The target is GrlR, a T3SS negative regulator from Rhodopseudomonas.

Target sequence: MTNCLRGFYTAEFETARKKAHGVVMLQDGQIRGGDSSFAYVGSYTQDGARVFGNLRGTRHANADHPDHYSVFGIDPVDVDFDGVASDGYVSIEGSARETPSLSMRALLKRIGD

Starting nanobody, numbered sequentially along the chain: EVQLLESGGGEVQPGGSLRLSCAASGFFFFSYTMSWYRQAPGKQREWVSYIKIAGRTGYAESVKGRFTISRDNAKNTLYLQMSSLRAEDTAVYYCAKIGRFPNNLKSPDAVSVWGQGTLVTVKP

The predicted pose of the binder on its target:
């Protein structure tokens, strides 16, 4: 019955380089969110339990500390992703267009509407 | 305490079919690529098939068109439907949980957890 993933989620993003934690809102095919250093803007398409789309990460804070770099080590970054939704979770794998050999995984957990 | 428990192995005639199952517990099954491997007597363990989280599959050339991997995330279960079985398919078949950042999905080094295996014997 539900054709959308609408809701507010915590997000854990990871590459082989590092891990980051943020929050995202999914609504009407749009992704909005961020962490302490990056804003996330993107879009998704849902086909049953499958979810795919693109997310652009853009710096909103100074990168004068090593822990303020993206999990890809670059900014801005465009991430193409594919994933699956199940029971309040969304599991995602993806890669940045700028560093396509460095794969990313994310786990989103719904915490609100 | 990740556990992978295979079942469904046995003896079958050439041209026959078997369905292998792997019950998974102790991890978020739906968020991992899962795979089947096999090891014939006297041979190295070899990759058979994988299924990624969004459902994309891959098959070893020797089994394409005969084997179908699938998963049921609601039941935390991985399957391998084998048909048109041949003598060379005789092996112990292993369910495998693939790690988060594998270098090569087909390499045994990509596996983070192995099941104990189920024996498939194709008789003459």

All structures and binding outcomes here are computed rather than measured.

## Design 1

Problem: The starting nanobody is the first reference. What does N104D in its CDR3 do?

Solution: Predicted binding is essentially unchanged. Neither asparagine nor aspartate keeps in contact with the target, so the new charge has no evident partner. The reference stays.

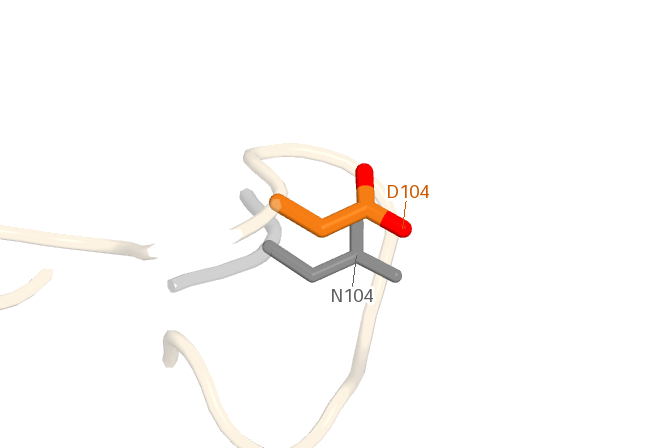
N104D, with no target residue near enough to draw; close-ups show old side chains in gray, new ones in orange and target residues in blue. Only one of the repeated predictions is pictured each time, with dashes for its possible hydrogen bonds; the description keeps to bonds found in a majority of the models.

## Design 2

Problem: How do F28V in CDR1, G55E in CDR2 and F101Q in CDR3 fare together?

Solution: Predicted binding is greatly reduced, and the nanobody cannot be placed reliably. In the reference, F28 rests against target Y89 and L107, F101 covers target E14, T15, S103 and R105, and G55 has no lasting contact. Losing two aromatic rings is a plausible cause, though no edit is isolated.

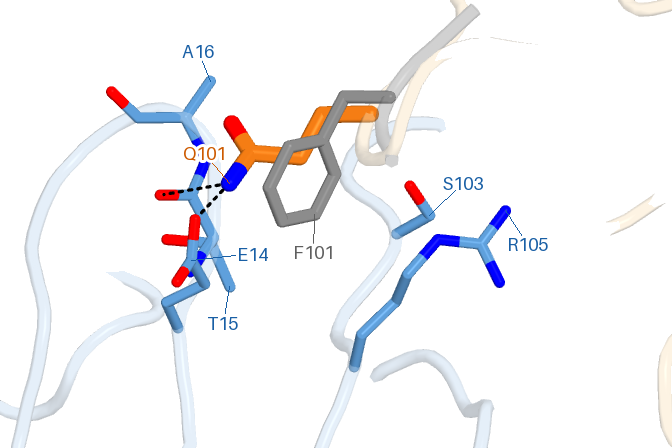
F101Q with target E14, T15, A16, S103 and R105.

## Design 3

Problem: What follows from G55K in CDR2 with R100G and F101N in CDR3?

Solution: The design has reduced predicted binding and an uncertain pose. Binder R100 forms a salt bridge with target E14 and lies against target R105. Glycine can replace neither side-chain contact, and asparagine lacks the broad surface of F101, so CDR3 probably loses much of its grip.

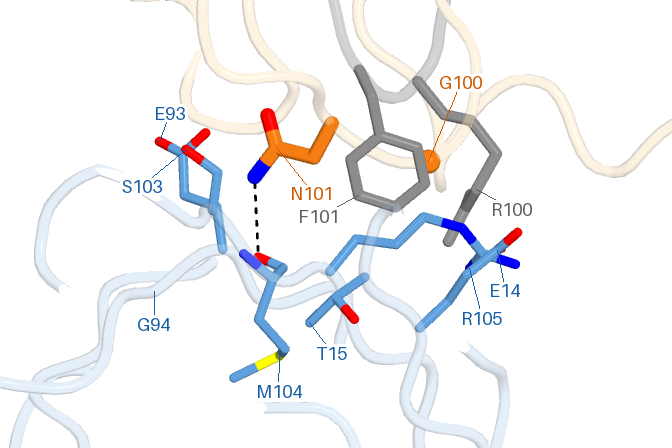
F101N and R100G with target E14, T15, E93, S103 and R105.

## Design 4

Problem: Does P108V, which removes a proline from CDR3, matter?

Solution: It leaves predicted binding about unchanged. Neither residue engages the target steadily. Binder A54 gains packing against target D82 and G83, but without a clear benefit, and the edit is not kept.

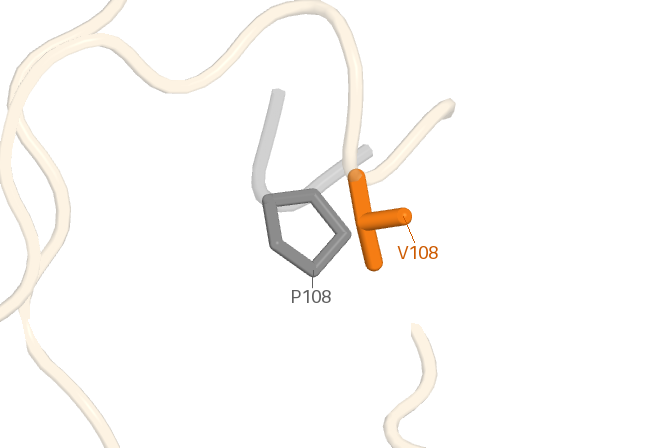
P108V, with no target residue close enough to show.

## Design 5

Problem: What happens with S31D in CDR1 plus R100K and N104D in CDR3?

Solution: Predicted binding is improved, and all three edits enter the reference. Binder D31 keeps the backbone hydrogen bond that serine makes to target R105 and adds a salt bridge to it. It also packs against and hydrogen bonds to target S91. Binder K100 retains the bridge to target E14 without arginine's close approach to the like-charged target R105.

Elsewhere, binder F30 trades target V84 for L107, and binder A54 meets target D82 and G83. Better charge matching around target R105 is the likely explanation, since N104D makes no steady contact and is neutral alone. The contributions of S31D and R100K cannot be separated.

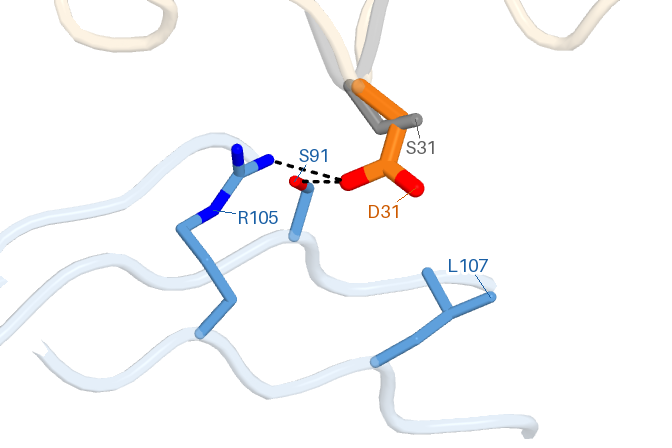
S31D with target S91, R105 and L107.

## Design 6

Problem: F30L, R56Y and K100Q alter one residue in each CDR. What is their joint effect?

Solution: Predicted binding is sharply reduced, with no dependable pose. In the reference, F30 lies across target S86, Y89, S91 and L107. Binder R56, although near the positive target R50, forms salt bridges with target D82 and E93, and binder K100 pairs with target E14. Removing a ring and two charges probably weakens several attachments at once.

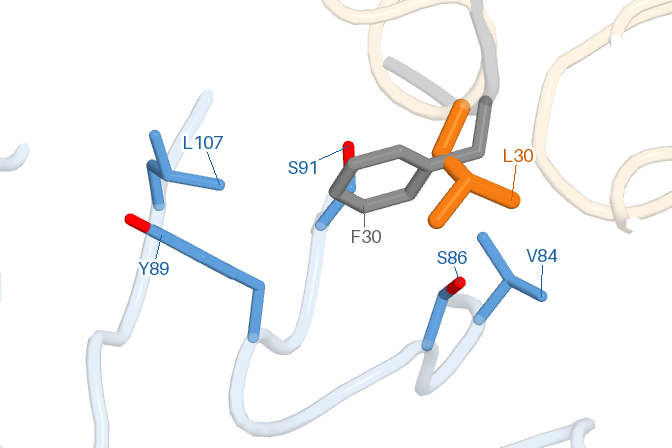
F30L, overlaid on the earlier design's pose, with target V84, S86, Y89, S91 and L107.

## Design 7

Problem: What do N103K and S112D, two new charges in CDR3, bring?

Solution: They give improved predicted binding, and both are carried forward. Neither position touches the target consistently before or after, so the contacts do not explain the gain.

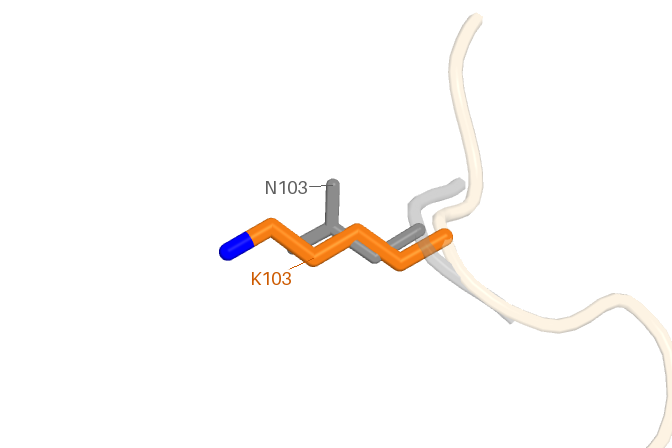
N103K, with no target residue within drawing range.

## Design 8

Problem: D31E keeps the charge in CDR1 but adds one carbon. Does length matter?

Solution: Yes, predicted binding is reduced. Glutamate keeps the backbone hydrogen bond to target R105 and reaches target L107, but loses the salt bridge and the contacts with target S91. Binder F28 also leaves target Y89. The shorter aspartate appears to put the charge where both partners can use it.

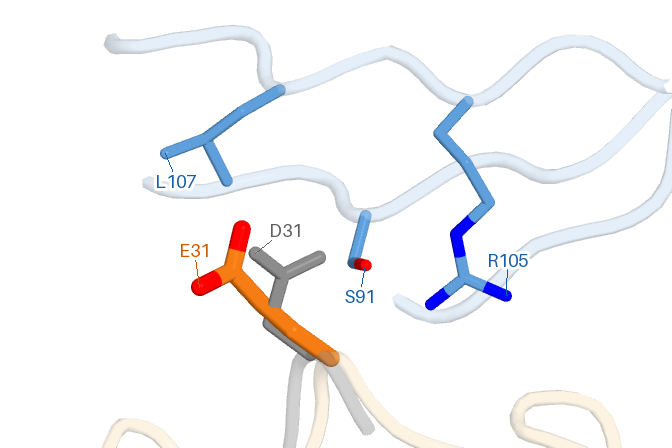
D31E with target S91, R105 and L107.

## Design 9

Problem: How does F101V, a smaller hydrophobic residue in CDR3, compare?

Solution: Predicted binding is reduced. Valine still meets target E14, T15 and R105, but not S103. Binder F30 shifts from target Y89 and L107 to V84 and A85, binder D31 loses packing with target S91, and binder K52 gains packing with target E93. The larger ring may help seat the whole interface.

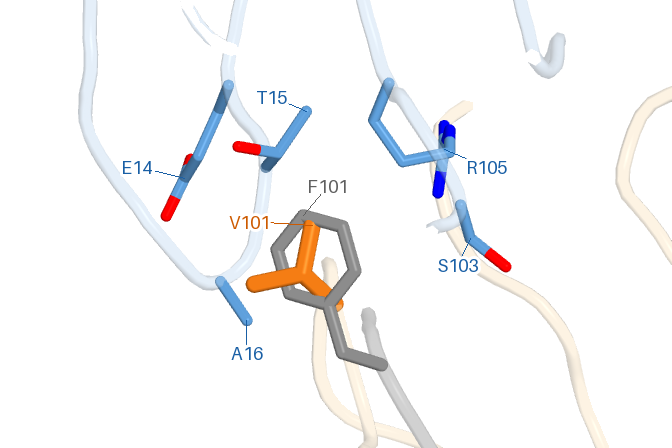
F101V with target E14, T15, A16, S103 and R105.

## Design 10

Problem: What results from D31L and Y32A in CDR1 with F101N in CDR3?

Solution: The result is greatly reduced predicted binding, and no convincing arrangement emerges. Leucine cannot reproduce the side-chain bonds from binder D31 to target S91 and R105, and asparagine removes the F101 ring. Binder Y32 only grazes target R105, so the other edits seem likelier causes.

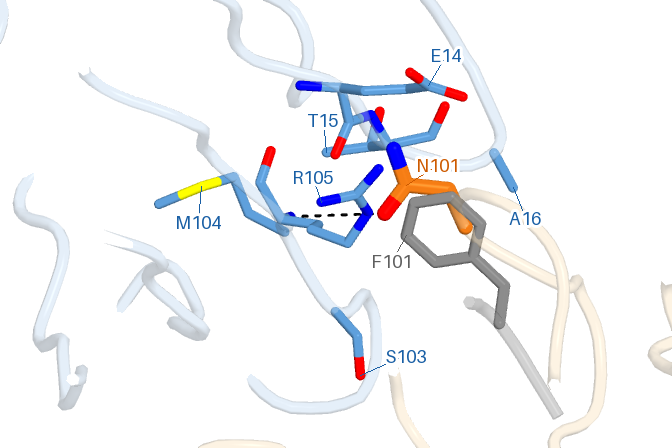
F101N with target E14, T15, A16, S103, M104 and R105.

## Design 11

Problem: I53M exchanges one hydrophobic CDR2 side chain for another. What do you expect?

Solution: This single edit leaves predicted binding greatly reduced. Isoleucine sits on the target strand at S91, I92 and E93, whereas methionine contacts target E93 and R105. Binder F30 moves off target L107 toward V84 and A85, and binder D31 loses packing with target S91. A compact, branched shape seems to fit this strand better than a long, flexible one.

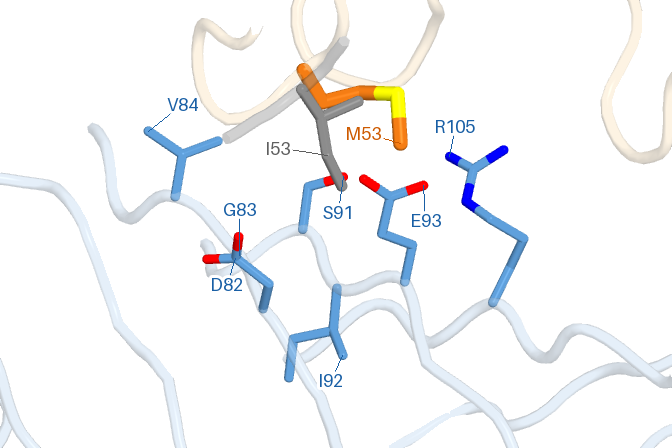
I53M with target D82, G83, V84, S91, I92, E93 and R105.

## Design 12

Problem: What does F28L, replacing a CDR1 ring with leucine, do?

Solution: Predicted binding is improved, making this design the reference. Phenylalanine leans on target Y89 and L107, while leucine only brushes L107. The ring is evidently dispensable, but the contacts do not show why removing it helps.

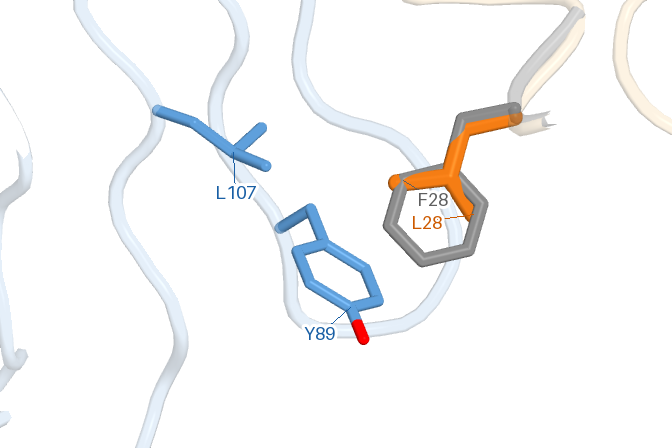
F28L with target Y89 and L107.

## Design 13

Problem: R56K preserves a positive charge in CDR2. Does the choice of side chain count?

Solution: Predicted binding is about unchanged, so arginine stays. Despite its salt bridges in an earlier reference, binder R56 has no persistent target contact in this one, and neither does lysine.

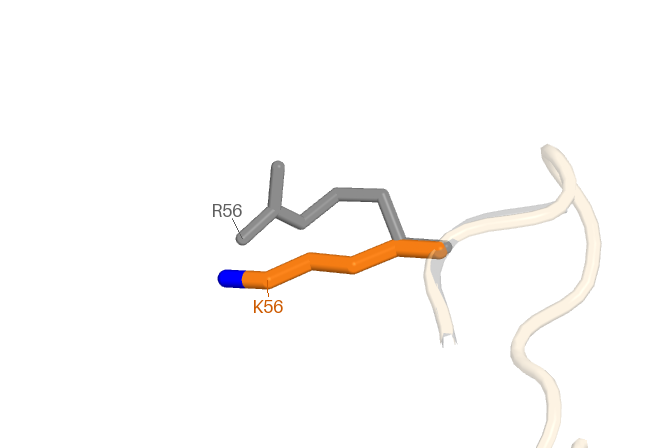
R56K, with no target residue near enough to appear.

## Design 14

Problem: How does the nanobody respond to Y32A in CDR1 and I53P in CDR2?

Solution: Its predicted binding is strongly reduced. Proline merely skims target V84, S91 and R105 in place of isoleucine's packing along the strand, and alanine loses tyrosine's faint touch on target R105. Binder F30 also leaves target L107. New contacts from binder K52 and R56 to target E93, and from binder F101 to target A16, do not compensate. Given design 11, losing I53 is the likelier cause.

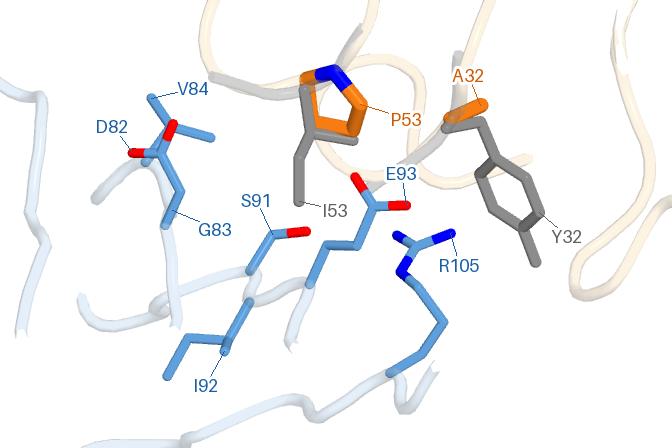
I53P and Y32A with target V84, S91, I92, E93 and R105.

## Design 15

Problem: What is the effect of D31Y, K52N and K100Q, spread across the three CDRs?

Solution: Predicted binding is greatly reduced, and the pose is unresolved. Each edit removes a charge used in a salt bridge: binder D31 to target R105, binder K52 to target E93, and binder K100 to target E14. These pairs probably matter collectively, although tyrosine's bulk could also contribute.

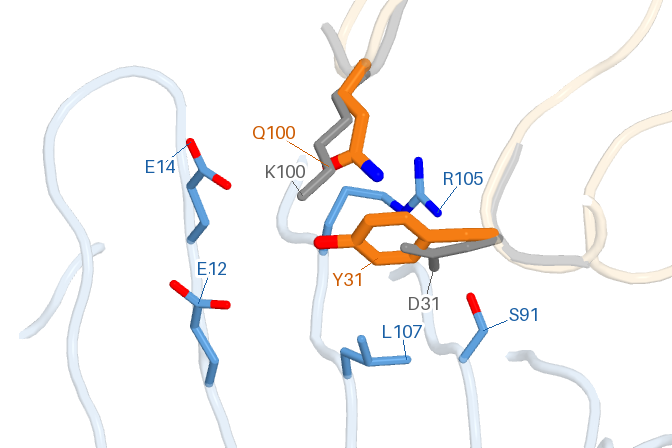
D31Y and K100Q, overlaid on the earlier design's pose, with target E12, E14, S91, R105 and L107.

## Design 16

Problem: F30Q and D31N put two amides in CDR1. How do they fare?

Solution: The pair gives much reduced predicted binding. Glutamine hydrogen bonds to target S91 but gives up the ring's packing across target S86, Y89, S91 and L107. Asparagine keeps aspartate's hydrogen bonds but has no salt bridge to target R105. Binder K52 gains packing against target E93. Hydrogen bonds apparently cannot make up for the lost ring and charge together.

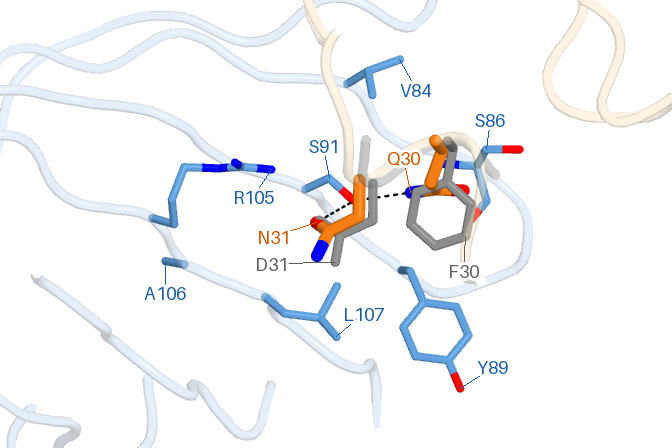
F30Q and D31N with target S86, Y89, S91, R105 and L107.

## Design 17

Problem: F101Y adds one hydroxyl to a CDR3 ring. What follows?

Solution: Predicted binding is greatly reduced. Tyrosine gains a hydrogen bond to the backbone of target E14 and still rests on E14 and R105, but loses target T15 and S103. Accommodating the hydroxyl may pull the ring out of its preferred seat.

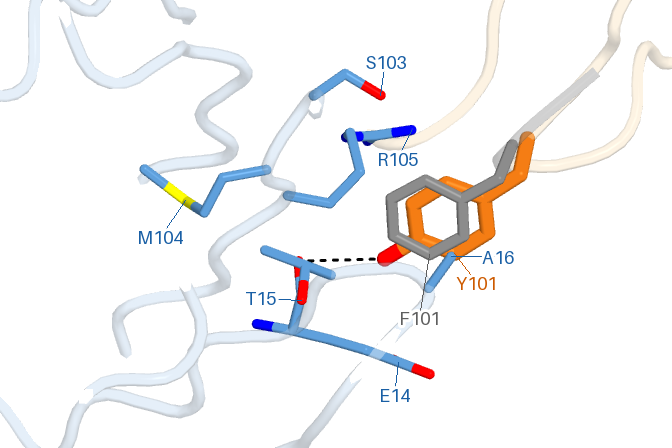
F101Y with target E14, T15, A16, S103, M104 and R105.

## Design 18

Problem: What if F30V and D31Y move an aromatic ring one place along CDR1?

Solution: Predicted binding is heavily reduced. Valine contacts only target S91, through packing and a backbone hydrogen bond. Tyrosine lies against target R105 and L107 and keeps the backbone bond to R105, but cannot form the salt bridge. Binder L28 gains packing on target L107. The new contacts seem a poor exchange for the F30 ring and D31 charge.

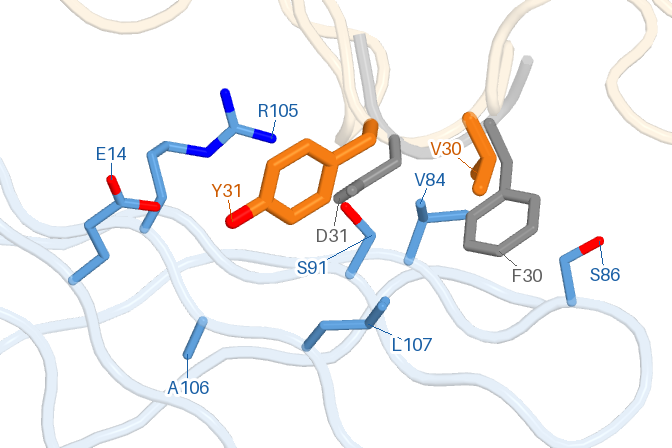
D31Y and F30V with target V84, S86, S91, R105 and L107.

## Design 19

Problem: D31S restores the starting serine in CDR1, alongside K100I and D109G in CDR3. What is the outcome?

Solution: Predicted binding is greatly reduced. Serine retains hydrogen bonds to target S91 and R105, and isoleucine touches R105, but the salt bridges to target R105 and E14 disappear. Binder F30 also loses target L107. Binder position 109 has no steady contact either way, so the missing charge pairs are the likeliest cause.

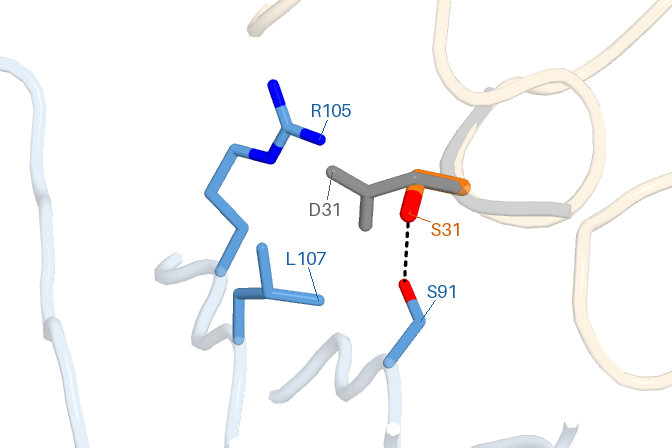
D31S with target S91, R105 and L107.

## What the predictions favor

The best overall is design 12, carrying F28L, S31D, R100K, N103K, N104D and S112D. Its predicted binding is greatly improved over the start, and its interface is modelled with moderate confidence.

Final sequence: EVQLLESGGGEVQPGGSLRLSCAASGFLFFDYTMSWYRQAPGKQREWVSYIKIAGRTGYAESVKGRFTISRDNAKNTLYLQMSSLRAEDTAVYYCAKIGKFPKDLKSPDAVDVWGQGTLVTVKP

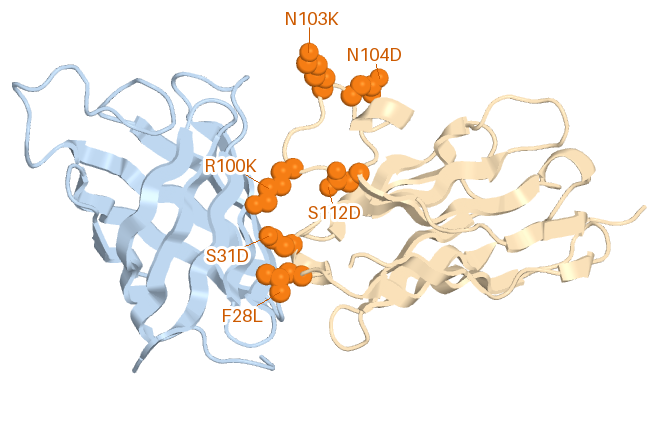
The final complex, with the target in pale blue, the binder in pale orange and side chains that differ from the start as orange spheres.

The predictions favor three closely fitted hydrophobic side chains on the binder. F30 covers target S86, Y89, S91 and L107, I53 follows target S91 to E93, and F101 sits against target E14, T15, S103 and R105. Binder A54 adds a small contact with target D82 and G83.

Complementary charges surround this packing: binder D31 pairs with target R105, binder K52 with target E93, and binder K100 with target E14. Single edits support the choice of D31, I53 and F101, while the evidence for F30, K52 and K100 comes from combined edits.

Avoid lengthening the binder's D31, replacing I53 with methionine or proline, shrinking F101 or adding a hydroxyl to it, and stripping away the F30 ring or the salt bridges. Binder positions 28, 56, 103, 104, 108 and 112 tolerate the edits tried there when the core is preserved, but within that core even conservative substitutions reduce predicted binding.